Client: The target is a CRM domain-containing protein from unclassified Candidatus Bathyarchaeota.

Target sequence: MTIPLEKLRRLRAQAHGLKPLVQIGKEGVTEAQVETIKRHLDHHELIKVKFNEHKDQRRELSAIIAEKTGSEQVSLTGNTLTLYRANPDPAKRKVSP

Starting minibinder: HHSSKEEAILEFMLEIVRARREILRAMLKKLRNSKDNSKSNKKAYKKVAKEYAKMADLQFAISDALLQ

Computed backbone of the complex, before any changes:
Amino acid sequence: MTIPLEKLRRLRAQAHGLKPLVQIGKEGVTEAQVETIKRHLDHHELIKVKFNEHKDQRRELSAIIAEKTGSEQVSLTGNTLTLYRANPDPAKRKVSP
Amino acid sequence: HHSSKEEAILEFMLEIVRARREILRAMLKKLRNSKDNSKSNKKAYKKVAKEYAKMADLQFAISDALLQ
């Protein structure tokens, strides 16, 4: 699913002050990290993931992370990936895109 | 900073890039969900992921131009 342009702008603004909750190290994107990212998305909906390693592959890895977690890429700035996935339960949603 | 013709072109290009990204994302999902765990399937997944990433870069560049 593709986020409309105006919602994308609002999500980027809301993400500005967030700190990364997950860091990608030398092991790359592991299944354990995918599950950790999914749990963070369930709780926060809008999160940052930082590439400490594999920086030359960060664009490809960002695509893989977004696909495997069912999330949308909001931005990739420097070495920090911003992801969004609305909680499927409307009552649990915390982020207004 | 863009004429109305330039904005219409950029909006058209954005729609094409968005559509291609959705196709590539669907391909990634199908490759991941297949029962084929071979090295060739994993390489295909990685190749499609690279193309998806290129389309994401292009989408963001067009979006940034339109939002200025």

Consultant: All structures and binding effects here are computed predictions, and none is an experimental finding.

Client: With the starting design as the reference, does the E22S+D64Y mutant bind more tightly?

Consultant: No, it is predicted to bind far less tightly. In the reference, E22 on the binder's first helix hydrogen-bonds to target T2, including its backbone, and D64 on the second helix forms a salt bridge with target R12. Serine has less reach, and tyrosine lacks the negative charge. The mutant has no reliable placement on the target, and either edit could be responsible.

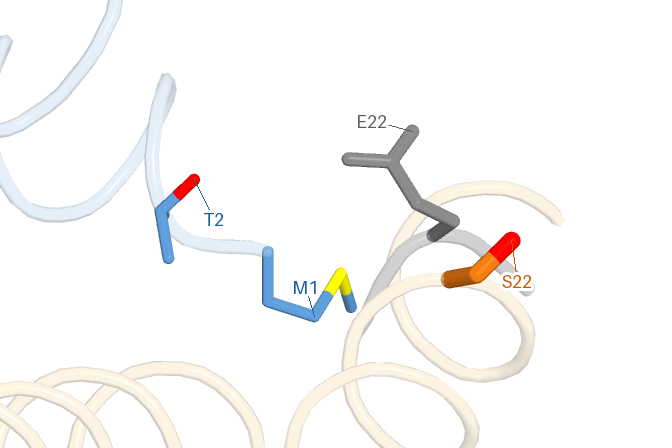
E22S beside target M1 and T2, with the old side chain gray, the new one orange and target residues blue. Here and below, any dashes link polar atoms that lie close in one sampled model; only those that persist from model to model count as bonds in the text.

Client: Is K50R favourable or unfavourable for binding?

Consultant: Neither; it looks neutral in the prediction. Lysine and arginine at this second-helix position both rest against target E60, and both offer a long, positive side chain to that acidic residue. The reference keeps K50.

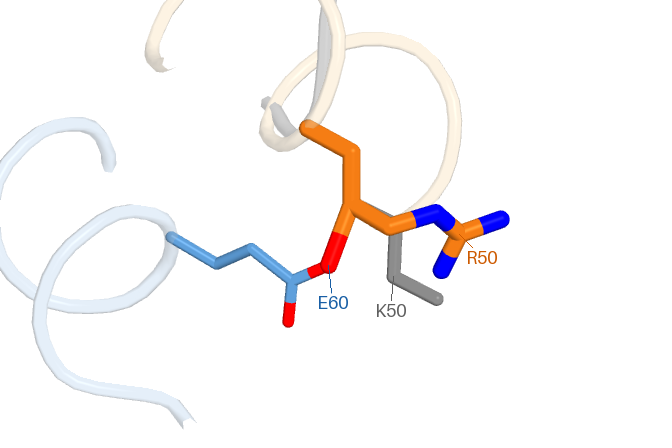
K50R next to target E60.

Client: Would the binder bind better or worse after E22R?

Consultant: Better, by the prediction, and this mutant becomes the reference. Arginine gives up the hydrogen bonds to target T2 and only grazes it, while binder R25 gains contact with target E67. The benefit may therefore be indirect. Those hydrogen bonds appear dispensable, which casts suspicion on D64Y in the earlier pair without clearing E22S.

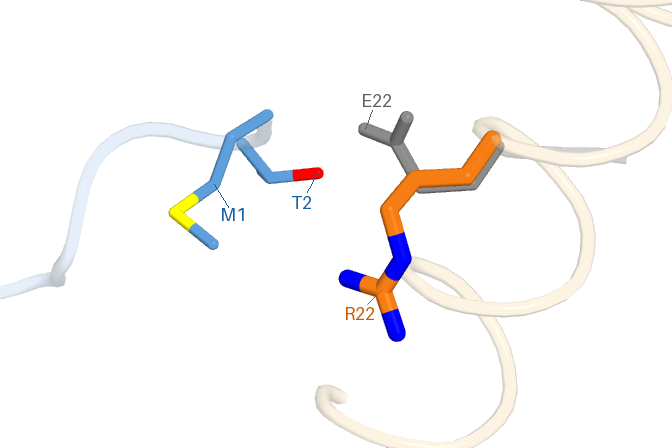
E22R with target M1 and T2.

Client: Does K5E sacrifice binding strength?

Consultant: No, predicted strength is preserved. Binder position 5, early in the first helix, has no lasting contact with the target as either residue, which probably explains why reversing its charge matters so little. The edit is not kept.

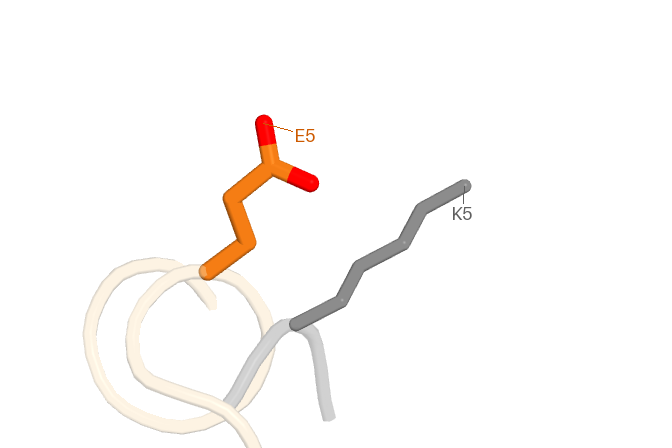
K5E, with no target residue near enough to draw.

Client: What is the impact of A53L?

Consultant: Predicted binding strength decreases sharply, so A53 stays. This second-helix alanine sits against R59 on a target helix, and with leucine the binder finds no dependable pose. I infer that the helices approach too closely here to accommodate a bulky, branched side chain.

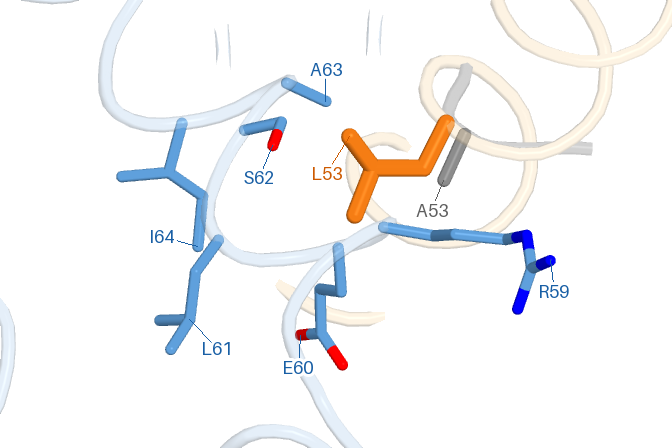
A53L laid onto the earlier design's pose, with target R59, E60, A63 and I64.

Client: Would you label L67M beneficial, detrimental or neutral?

Consultant: Beneficial, according to the prediction. Near the end of the binder's second helix, leucine touches target L5 and R9. Methionine keeps those contacts and also reaches target L8. Its longer, flexible, nonpolar chain probably fits more closely along this helix. The reference now carries E22R+L67M.

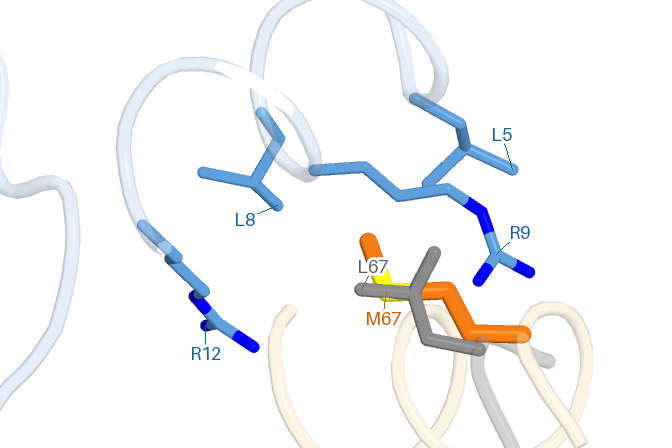
L67M among target L5, L8, R9 and R12.

Client: Does the K29V mutant bind more tightly than the reference?

Consultant: No, it is expected to bind about as tightly. The first-helix lysine only brushes target E67, whereas valine settles against it. Meanwhile, binder R21 loses a salt bridge with target E72. Those changes may offset each other, and the reference is unchanged.

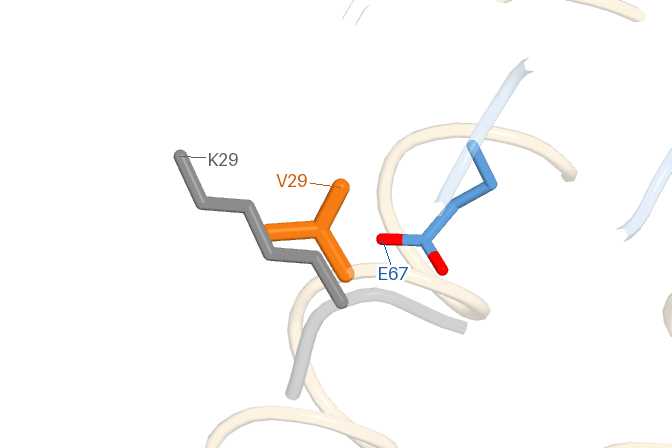
K29V beside target E67.

Client: Is R18G+M27E favourable or unfavourable?

Consultant: Favourable in the model, and both first-helix edits join the reference. R18 lies against target T2 and hydrogen-bonds to the backbone of target I3, while glycine retains only a faint contact with T2. Binder position 27 has no regular target contact before or after. Elsewhere, binder F60 gains contact with target S75, and the bridge from binder R21 to target E72 disappears. These contacts do not clearly explain the gain, and neither edit can be credited alone.

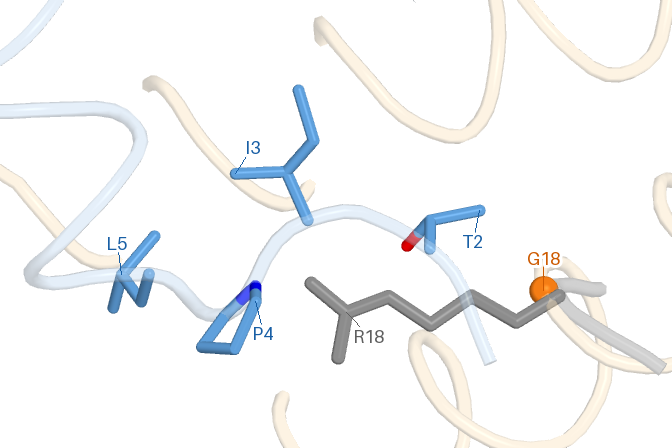
R18G near target T2, I3, P4 and L5.

Client: Would binding be better or worse after L66W?

Consultant: Much worse, the prediction suggests, so L66 stays. Both side chains touch target L5 from the end of the second helix, but distant binder R32 loses its packing against target E67. Leucine against leucine is a compact hydrophobic match, and the large, rigid tryptophan ring may shift the whole binder.

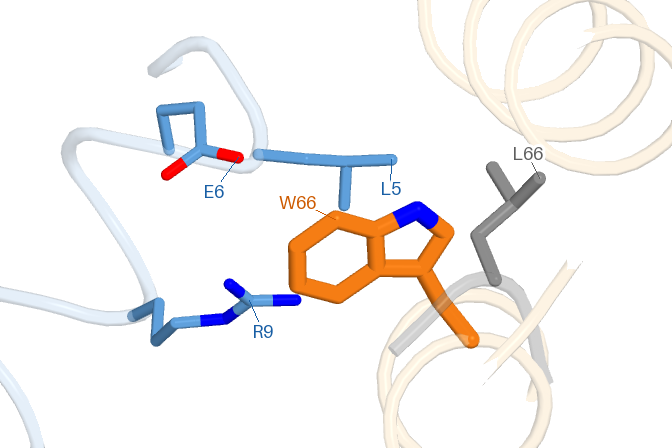
L66W with target L5, E6 and R9.

Client: Does I9M sacrifice binding strength?

Consultant: No, computed strength holds about level. Neither residue at binder position 9 engages the target consistently, and exchanging one hydrophobic side chain for another seems tolerable in this part of the first helix. The reference keeps I9.

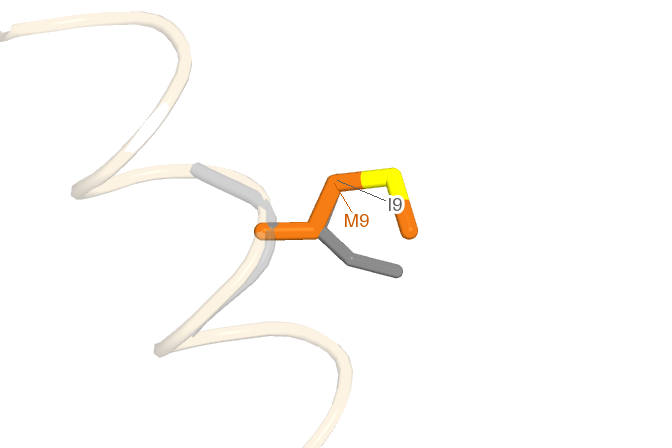
I9M, with no target residue within drawing range.

Client: How does R21Y affect binding strength?

Consultant: Predicted strength is essentially unaffected. The first-helix arginine just skims target Q73, while tyrosine hydrogen-bonds to target E72. Binder Y52 gains a hydrogen bond to the backbone of target A63 and contact with target E67, and binder A53 meets target E60. However, binder Y45 loses its hold on target I64 and E67, and binder R32 its packing against E67. This looks like an even trade, and R21 stays.

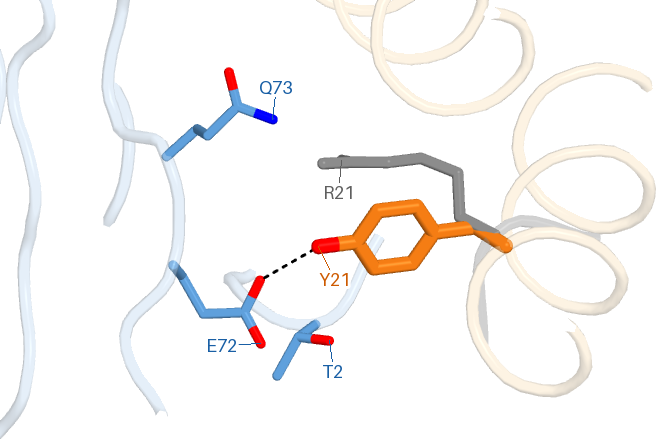
R21Y near target T2, E72 and Q73.

Client: Is Y45I+K46R beneficial, detrimental or neutral?

Consultant: Strongly detrimental in the prediction, so neither edit is kept. On the second helix, Y45 leans on target I64 and hydrogen-bonds to target E67, while K46 has no persistent target contact. The mutant has no convincing bound arrangement. Isoleucine lacks both the ring and the hydroxyl, making Y45I the likelier cause, though the pair leaves that unproven.

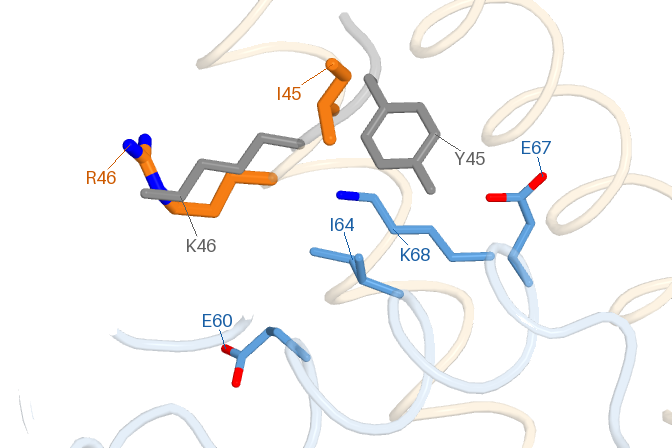
Y45I+K46R with target E60, I64, E67 and K68.

Client: Does the E15D+A49F mutant bind more tightly than the reference?

Consultant: No, far less tightly by the model, and it is set aside. E15, on the first helix, makes no sustained target contact, but A49, on the second, nestles against target I64. The mutant cannot be placed with confidence. Crowding by phenylalanine is plausible, although aspartate, which suits helices less well than glutamate, could contribute.

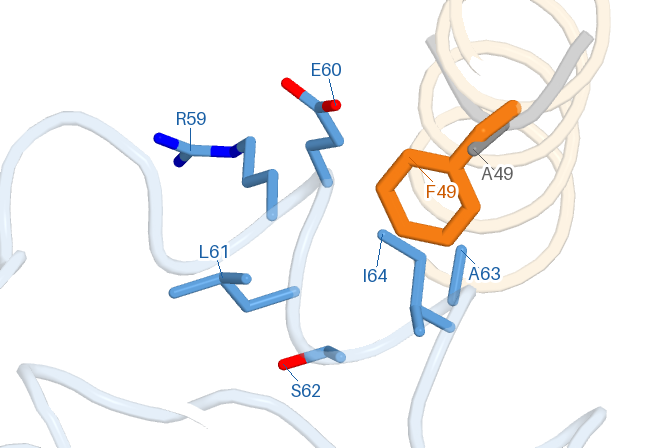
A49F laid onto the earlier design's pose, with target R59, E60, A63 and I64.

Client: Is Q59M favourable or unfavourable?

Consultant: It is predicted to be favourable, and it enters the reference. The second-helix glutamine makes only glancing contact with target T2, and methionine has no consistent partner in this mutant. Binder R25 does gain contact with target A66. The nonpolar side chain might help the binder's helices settle together, but the contacts offer no direct explanation.

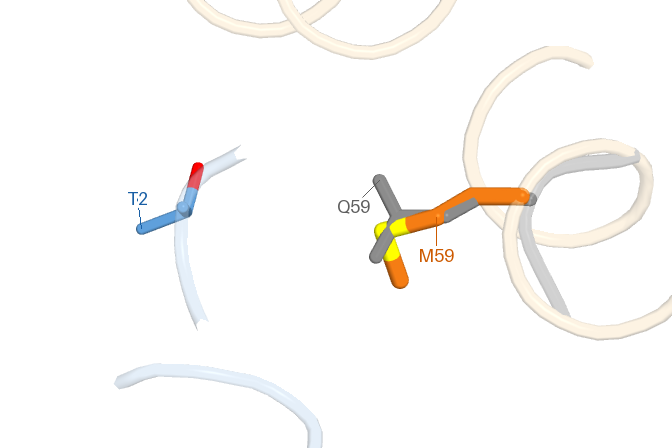
Q59M near target T2.

Client: Would the binder do better or worse with Y45M+F60M?

Consultant: Far worse, apparently, with no trustworthy pose in the prediction. Both second-helix aromatics therefore stay. Y45 contacts target I64 and hydrogen-bonds to E67, while F60 lies across the target strand at Q73, V74 and S75. Methionine is hydrophobic but supplies neither a flat ring nor a hydroxyl. Either loss, or both, could account for the result.

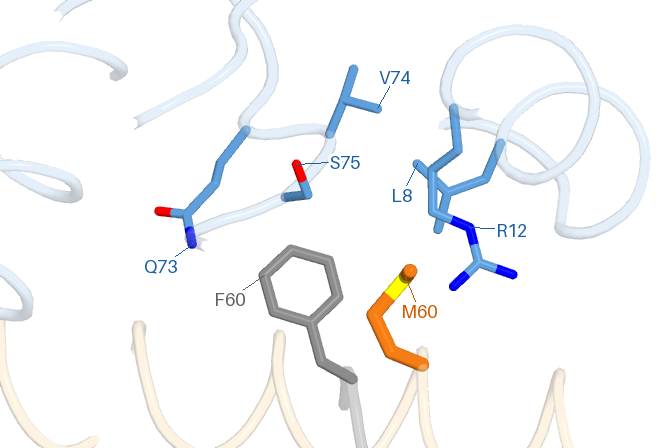
F60M with target L8, R12, Q73, V74 and S75.

Client: Does K29V+A49V sacrifice binding strength?

Consultant: No, predicted strength improves, and both edits join the reference. V29 again firms up a faint contact with target E67, and V49 touches target E60 as well as alanine's partner, I64. Binder A53 also reaches target E60, while binder M67 meets target R12 and binder S63 hydrogen-bonds to it. Binder R25 and Y45 lose packing against target A66 and I64, respectively.

K29V alone looked neutral on an earlier reference, which points toward A49V or the combination. Valine may fill a space at binder position 49 that phenylalanine would overfill.

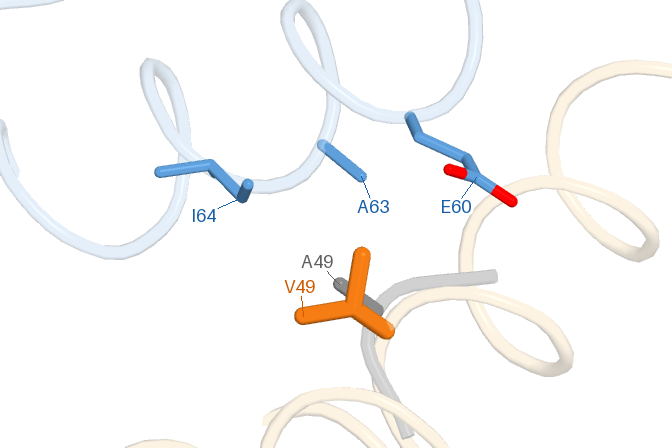
A49V beside target E60, A63 and I64.

Client: What is the impact of R25K?

Consultant: Computed binding strength falls steeply, so R25 stays. From the first helix, arginine hydrogen-bonds to the backbone of target A66 and S71 and lies against E67, around the end of a target helix. Lysine retains only the bond to S71. Since the charge is unchanged, the position probably needs arginine's reach and its broad guanidinium group, which can bridge separate backbone oxygens.

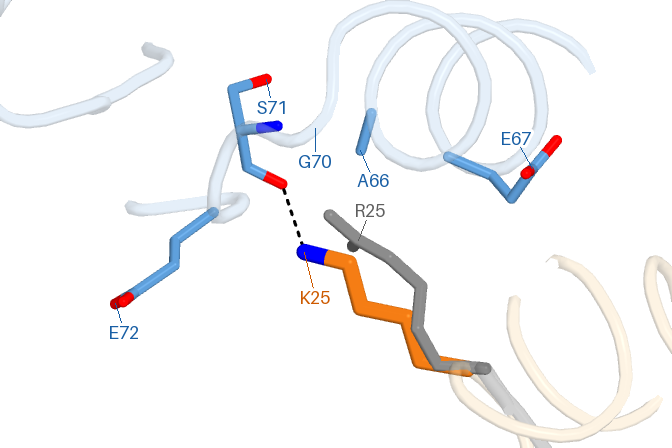
R25K with target A66, E67, G70, S71 and E72.

Client: Would you call E15S+N37D beneficial, detrimental or neutral?

Consultant: Neutral, as modelled, and neither is kept. Serine at binder position 15 makes a fleeting contact with target M1, which glutamate lacks. Position 37, in the binder's loop, has no stable target contact either way. The apparent tolerance at position 15 adds a little to the case against A49F in the earlier pair.

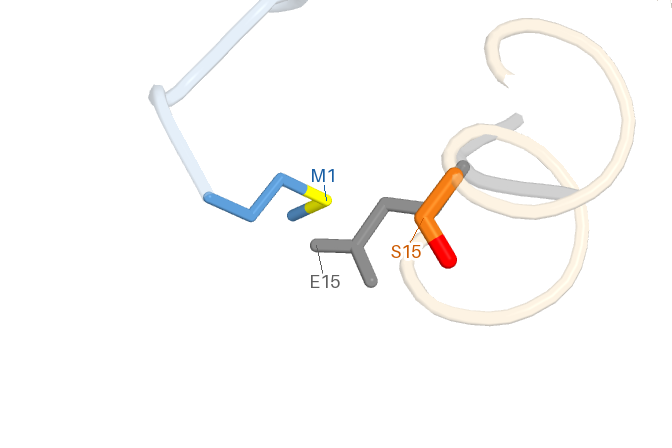
E15S near target M1.

Client: Does the F12E mutant bind more tightly than the reference?

Consultant: No, predicted binding is about the same, and F12 stays. Replacing an aromatic ring with a negative charge is chemically drastic, but neither residue at this first-helix position keeps contact with the target.

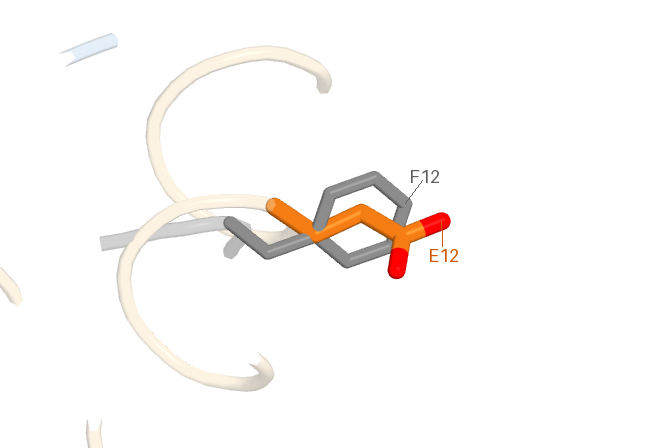
F12E, with no target residue close enough to show.

Client: Which design comes out best overall?

Consultant: The one carrying R18G+E22R+M27E+K29V+A49V+Q59M+L67M. It is predicted to bind far better than the starting design, with a confidently modelled interface.

Final sequence: HHSSKEEAILEFMLEIVGARRRILRAELVKLRNSKDNSKSNKKAYKKVVKEYAKMADLMFAISDALMQ

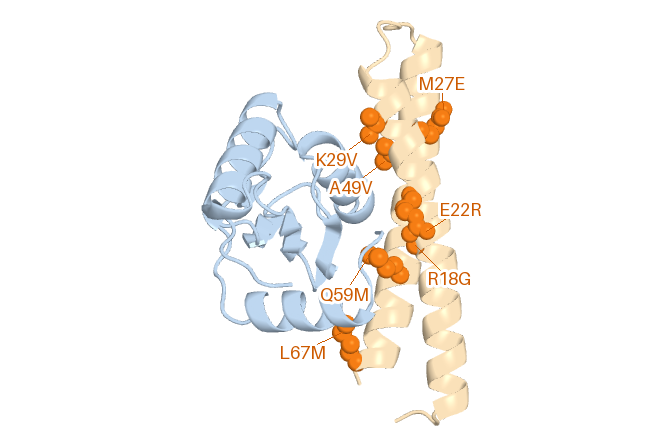
The final complex, with the target pale blue, the binder pale orange and side chains that differ from the start as orange spheres.

Client: What does this target want from a binder?

Consultant: Along the target helix that includes R59 to K68, the predictions favor precise polar contacts and closely fitted side chains. Binder R25 bonds to the backbone of target A66 and S71. Binder R32 forms a salt bridge with target E67, Y45 hydrogen-bonds to it, and L28 and V29 rest against it. Binder D57 pairs with target R59. Nearby, the predictions favor alanine at binder position 53 and a modest hydrophobic residue such as valine at 49.

At the target's N-terminal helix, they favor leucine at binder position 66 against target L5, and flexible methionine at 67 along target L5, L8, R9 and R12. Binder S63 and the acidic D64 provide polar partners for target R12, while the ring of binder F60 covers the target strand from Q73 to S75. Contacts alone do not establish that each of these is essential.

The clearest things to avoid are lysine at binder position 25, leucine at 53 and tryptophan at 66. Replacing binder Y45, F60 or D64, or putting phenylalanine at 49, also looks risky, though that evidence comes only from paired edits. The substitutions tried at binder positions 5, 9 and 12, away from the interface, barely change predicted binding.